User: A leucine flanked by an asparagine and a glycine sits in a loop of my target, a Limosilactobacillus lipoprotein, or possibly one domain of it.

The target sequence is MIIIAGCQNRQSVKVAYQNANQVQTALNQNKQLNGKYVKIKVTSVVTNDNYGYVMKSNDDDQQLRFVSKEKPKVKSGQTVTLKISSVEGNLGTYIIRYRNLTIN

The starting nanobody, numbered sequentially, is QVQLQQSGGGLVQAGGSLRLSCAASGRTAFINILGWFRQAPGKEREFVGGINFSEDKTTYADSVRGRFTISRDDAKATVYLQMNSLKPEDTAVYYCATKLGSGTSYAESALTIWGQGTQVTVSS

How do they meet?

Model: Every structure and binding change here is a computational prediction, not a measurement. That leucine, target Leu91, lies against binder Phe53 in CDR2. In CDR1, binder Thr28 and Ile31 hydrogen-bond to target Gly92, backbone to backbone. This design is our first baseline.

User: Would p.Ala29Asp/p.Phe30Val hurt how the binder sticks?

Model: Yes, it's predicted to hurt, so the baseline stays. In CDR1, Ala29 rests against target Thr93 and Tyr94, and Phe30 against target Asn28 and Tyr94. The variant has no reliable placement, so the added charge and lost ring can't be judged separately.

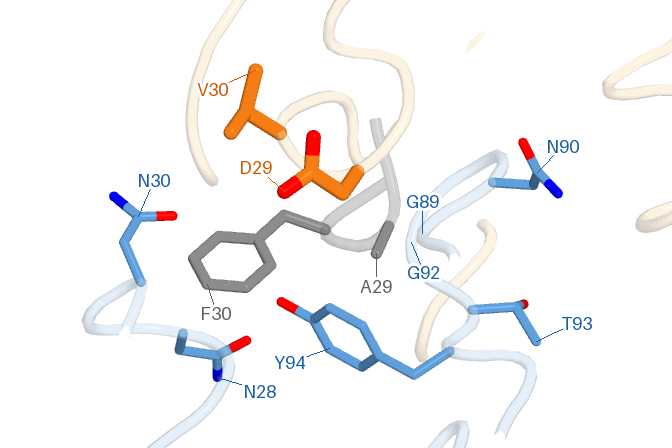
The p.Ala29Asp/p.Phe30Val swaps near target Gly92, Thr93 and Tyr94, with old side chains gray, new ones orange and target residues blue. The close-ups each come from a single predicted structure, whose polar contacts are dashed; some don't hold up in repeat predictions, and the text doesn't count them.

User: Does p.Ala29Gln/p.Ser54Ile disrupt association?

Model: No, predicted association improves, making this the baseline. Gln29 keeps alanine's contacts, including a backbone hydrogen bond to target Gln63, and also reaches target Gly89. In CDR2, Ser54 only grazes target Arg65, whereas Ile54 settles against target Gly92. Either larger side chain may add enough surface to offset the contacts lost by framework Arg72 and Asp74.

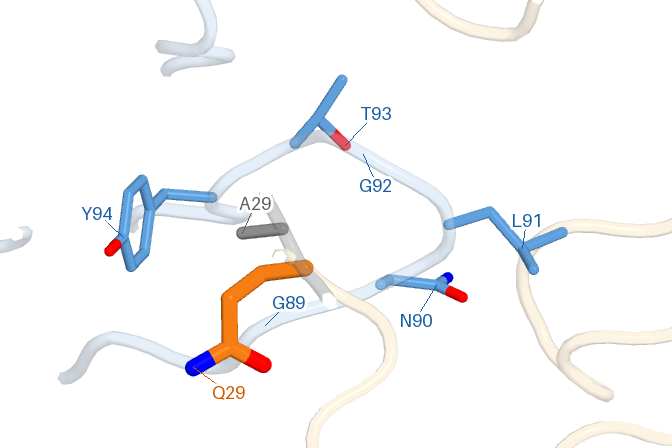
The p.Ala29Gln swap beside target Gly89, Thr93 and Tyr94.

User: Would p.Phe30Trp disrupt binding?

Model: Yes, modelled binding weakens, and we keep Phe30. Its ring only brushes target Asn28 and Tyr94, while tryptophan hydrogen-bonds to that tyrosine and binder Arg72 regains its bond to the target Leu91 backbone. These gains don't explain the decline.

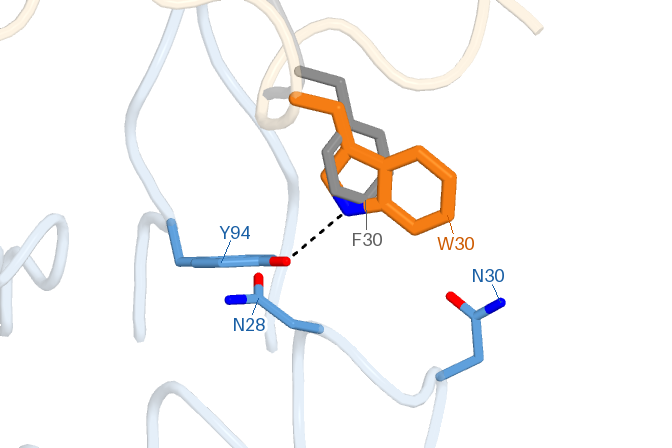
The p.Phe30Trp swap with target Asn28, Asn30 and Tyr94.

User: What's the verdict on p.Thr28His/p.Ile54Asn?

Model: Indifferent: no real predicted change, so neither is kept. Thr28 bonds to the backbone of target Leu91 and Gly92; in a shifted pose, His28 meets target Val87 and Glu88 instead. Asn54 trades isoleucine's packing for hydrogen bonds to the backbone of target Gln62 and Gly92. Binder Phe30 gains contacts as Gln29 loses some, perhaps evening things out.

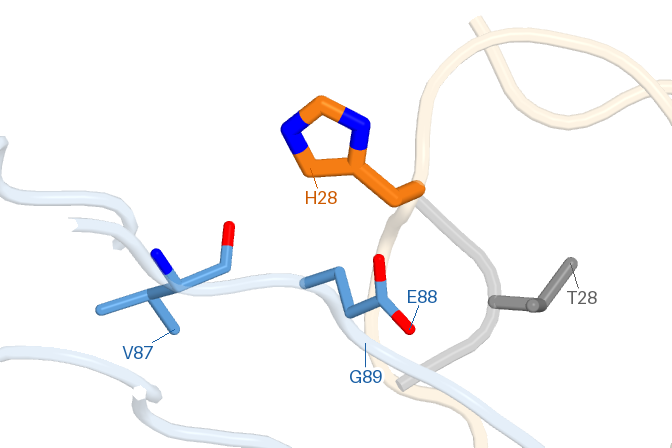
The p.Thr28His swap near target Val87, Glu88 and Gly89, with the old binder laid onto the new pose.

User: How would you classify p.Asn32Asp/p.Phe53Met?

Model: Strongly affinity-reducing in the prediction, and discarded. Binder Asn32 skims target Gly92, and Phe53 leans on target Leu91. The variant can't be placed with confidence. A flexible methionine may support the leucine less well than a ring, but the new charge could also be responsible.

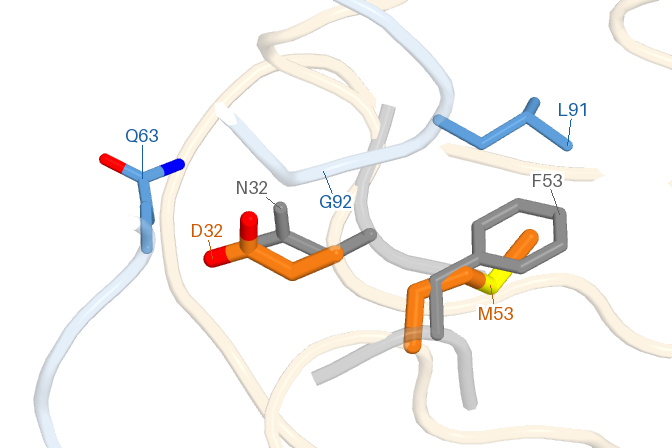
The p.Asn32Asp/p.Phe53Met swaps around target Gln63, Leu91 and Gly92.

User: Would p.Gln29His/p.Asn32Thr hurt?

Model: Yes, it's expected to hurt; the baseline holds. His29 loses glutamine's contact with target Thr93 but adds hydrogen bonds to target Tyr94 and the Asn90 backbone. Thr32 gives up asparagine's faint touch on target Gly92, while binder Arg72 and Asp74 reconnect. The contacts offer no clear cause.

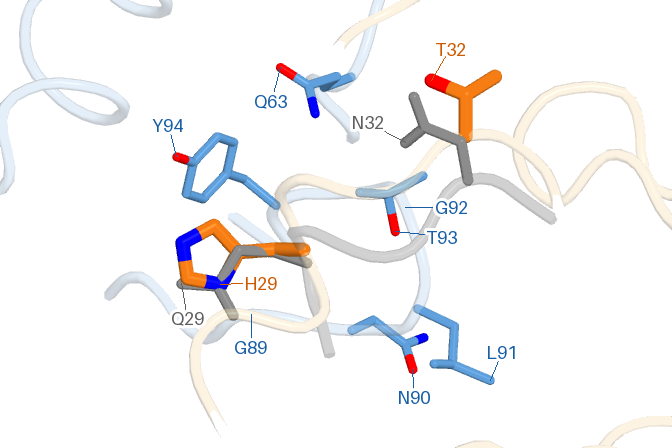
The p.Gln29His/p.Asn32Thr swaps near target Asn90, Gly92 and Tyr94.

User: Does p.Phe30Ser/p.Ile54Phe disrupt association?

Model: Yes, computed association drops sharply, so both are rejected. Binder Phe30 lightly touches target Asn28 and Tyr94, and Ile54 sits against target Gly92. No dependable pose emerges afterward. A ring at 54 might crowd the loop, though this step doesn't isolate it.

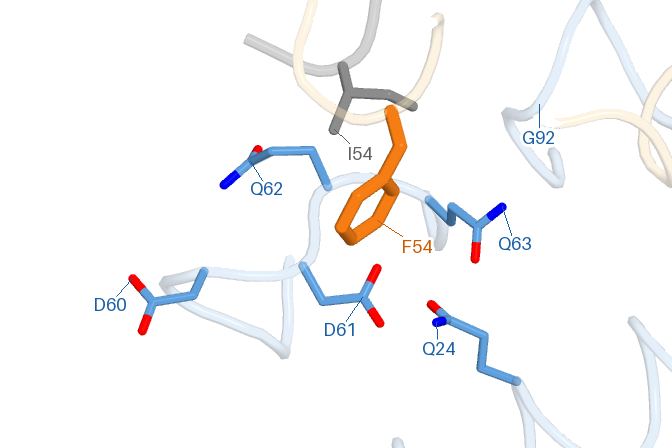
The p.Ile54Phe swap near target Gln62, Gln63 and Gly92.

User: Would p.Thr28Asn/p.Ser102Thr disrupt binding?

Model: No, it enhances predicted binding and becomes the baseline. The pose shifts: binder residue 28 leaves target Leu91 and Gly92 to lie against Glu88 and pair backbones with Gly89. In CDR3, Thr102 reaches target Asn28, where serine has no lasting contact. Binder Phe30 now presses on target Gly92, Thr93 and Tyr94, while Gln29 loses contacts. Neither swap can take sole credit.

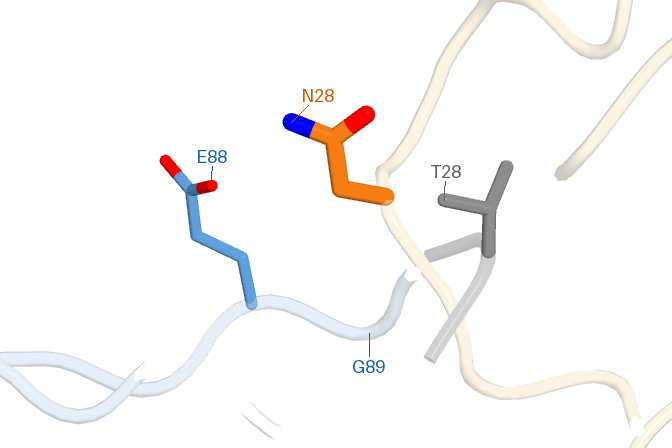
The p.Thr28Asn swap beside target Glu88 and Gly89, with the old binder laid onto the new pose.

User: What's the verdict on p.Phe30Thr?

Model: Favorable: stronger predicted binding, and it carries forward. Threonine retains the ring's packing with target Gly92, Thr93 and Tyr94 and adds hydrogen bonds to the backbone of Asn90, Gly92 and Thr93. A small hydroxyl side chain plausibly suits this exposed backbone. Binder Arg27 also gains a salt bridge to target Glu88 and takes over the Gly89 pairing from binder Asn28, while Thr102 loses its contact.

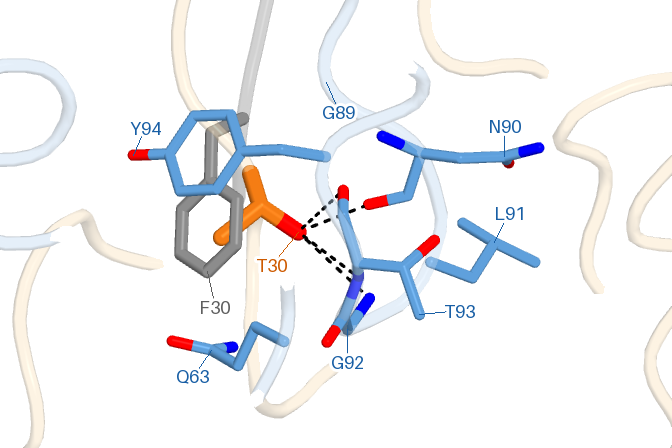
The p.Phe30Thr swap along the target stretch from Gly89 to Tyr94.

User: How would you classify p.Gln29Gly?

Model: Strongly affinity-reducing by prediction, so glutamine stays. In this baseline it bonds to the target Asn28 backbone and rests against target Asn30. Glycine merely skirts target Gly89 and Tyr94, and binder Asn28 and Thr30 lose contacts too. Removing the side chain probably costs reach and loosens CDR1.

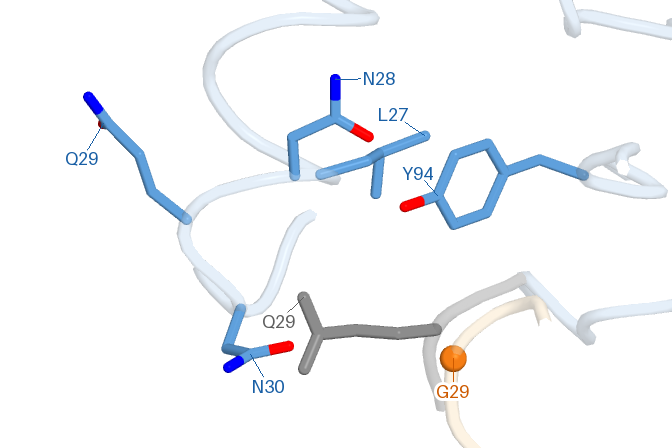
The p.Gln29Gly swap near target Asn28, Asn30 and Tyr94.

User: Would p.Ile31Phe/p.Phe53Tyr hurt?

Model: Yes, it's predicted to hurt badly, and neither is adopted. Binder Ile31 and Phe53 both nestle against target Leu91, with Ile31 also pairing backbones with target Gly92. The variant's position is uncertain; extra bulk or a hydroxyl may spoil that nonpolar fit.

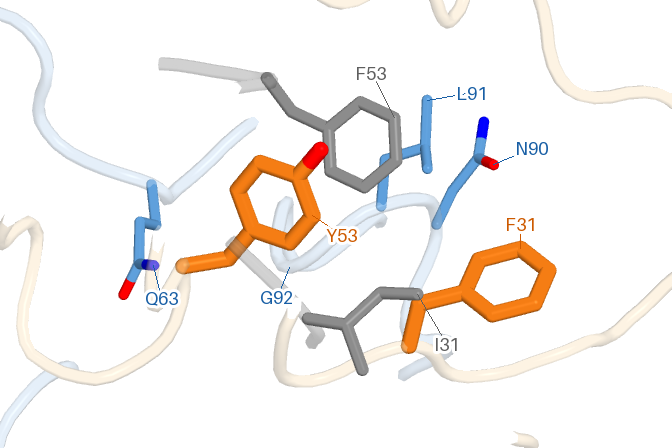
The p.Ile31Phe/p.Phe53Tyr swaps around target Asn90, Leu91 and Gly92.

User: Does p.Ile31Asn/p.Ile54Thr disrupt association?

Model: Yes, modelled association suffers greatly, leaving the baseline unchanged. Ile31 covers target Leu91, and Ile54 contacts target Gln63 and Gly92. Both become more polar, and no trustworthy arrangement results. Lost hydrophobic packing is a plausible cause.

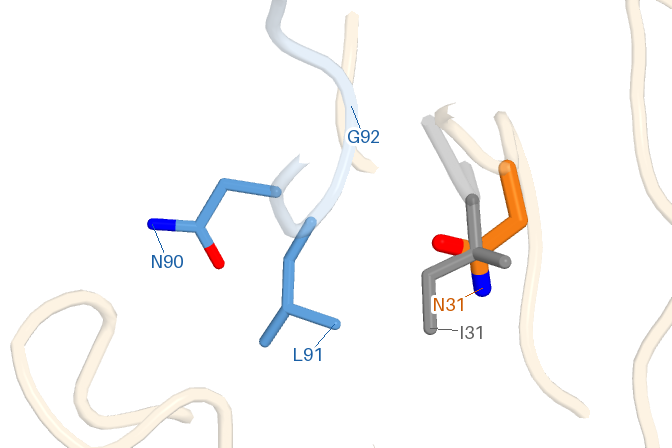
The p.Ile31Asn swap beside target Asn90, Leu91 and Gly92.

User: Would p.Ile31Leu/p.Phe53Trp disrupt binding?

Model: Yes, predicted binding falls steeply, so we keep Ile31 and Phe53. Their replacements remain hydrophobic, yet their grip on target Leu91 gives way to an unresolved pose. Shape may matter here, whether through altered branching or the larger ring.

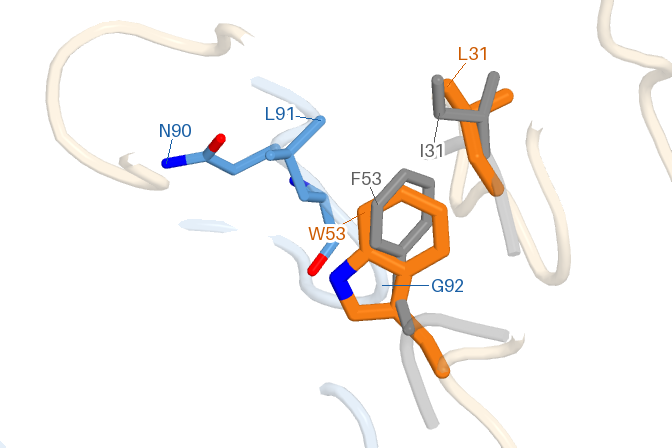
The p.Ile31Leu/p.Phe53Trp swaps near target Leu91 and Gly92, with the variant laid onto the earlier design's pose.

User: What's the verdict on p.Arg27Tyr?

Model: Unfavorable: weaker predicted binding, so arginine remains. This CDR1 residue forms a salt bridge with target Glu88 and hydrogen-bonds to the Gly89 backbone. Uncharged tyrosine only glances off Gly89, and binder Asn28 and Gln29 lose their hydrogen bonds. The charge pair likely helps anchor this end of CDR1.

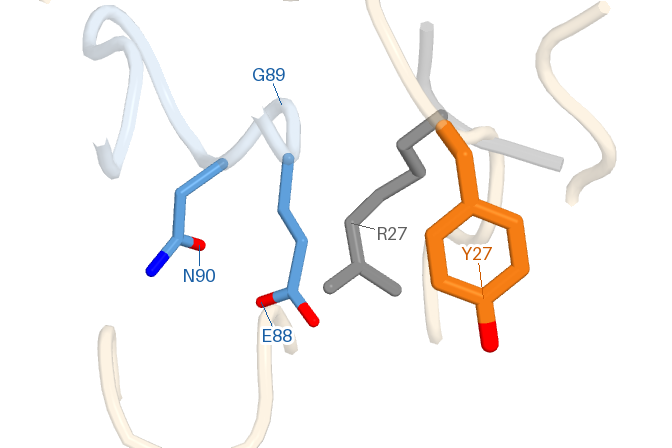
The p.Arg27Tyr swap beside target Glu88, Gly89 and Asn90.

User: How would you classify p.Asn28Ser/p.Thr30Ser?

Model: Neutral in the prediction, so the baseline stands. Ser28 loses asparagine's hydrogen bond to target Asn30. Ser30 still bonds to the backbone of target Gly92 and Thr93, dropping Asn90 but adding Gln63 and Tyr94. The retained hydroxyl may explain the tolerance, and suggests that the ring at 54, or the earlier pose, lies behind the poor showing of p.Phe30Ser/p.Ile54Phe.

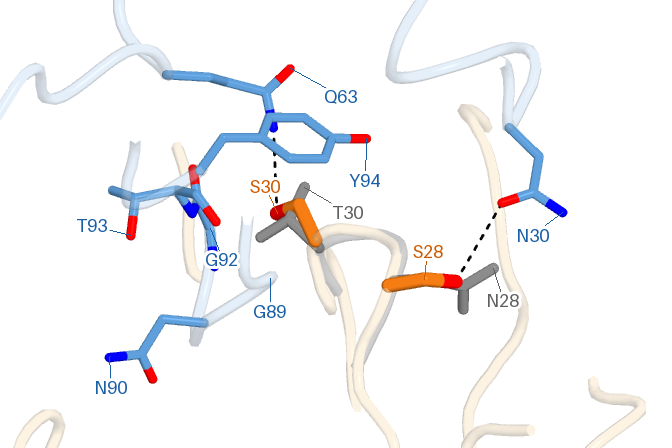
The p.Asn28Ser/p.Thr30Ser swaps near target Asn30, Gln63, Thr93 and Tyr94.

User: Would p.Ile31Thr/p.Phe53Trp hurt?

Model: Yes, a large loss is predicted, and neither is kept. Both original residues hug target Leu91, whereas the variant has no convincing pose. Threonine branches like isoleucine but is smaller and polar; the bulky tryptophan could equally be at fault.

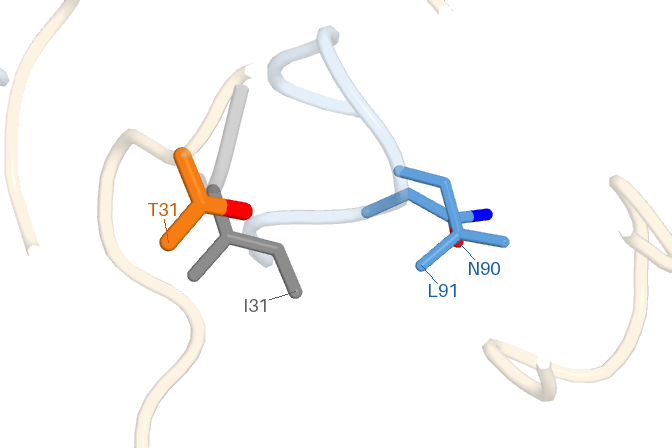
The p.Ile31Thr swap near target Asn90 and Leu91, with the variant laid onto the earlier design's pose.

User: Which design comes out best, and what does this target want?

Model: The best carries p.Thr28Asn/p.Ala29Gln/p.Phe30Thr/p.Ser54Ile/p.Ser102Thr. Its predicted binding is far better than the start's, with moderate confidence in the interface.

Its sequence is QVQLQQSGGGLVQAGGSLRLSCAASGRNQTINILGWFRQAPGKEREFVGGINFIEDKTTYADSVRGRFTISRDDAKATVYLQMNSLKPEDTAVYYCATKLGTGTSYAESALTIWGQGTQVTVSS

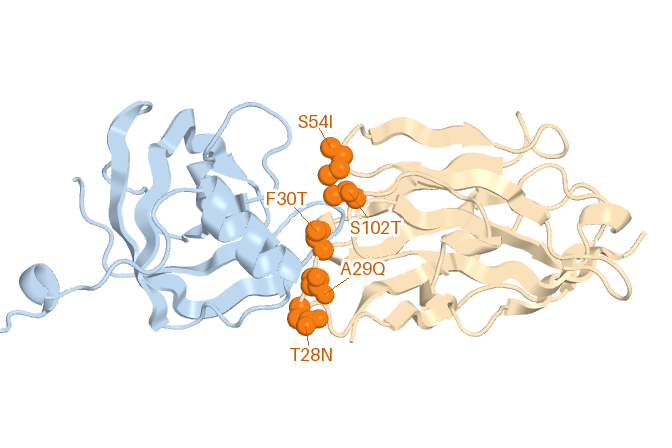
The whole final complex, with the target pale blue, the binder pale orange and side chains that differ from the start as orange spheres.

The predictions favor a CDR1 that follows the target backbone from Gly89 to Thr93. They prefer a positive arginine at binder position 27 facing target Glu88, a long polar glutamine at 29 reaching target Asn28 and Asn30, and a small hydroxyl residue at 30. Positions 28 and 54 appear more adaptable, though the best design has asparagine and isoleucine there.

Around target Leu91, they favor nonpolar Ile31 and Phe53. Every variant altering either fares far worse, although each carries a second swap. Avoid disturbing that pair, and avoid tyrosine at 27, glycine at 29 and large rings at 30.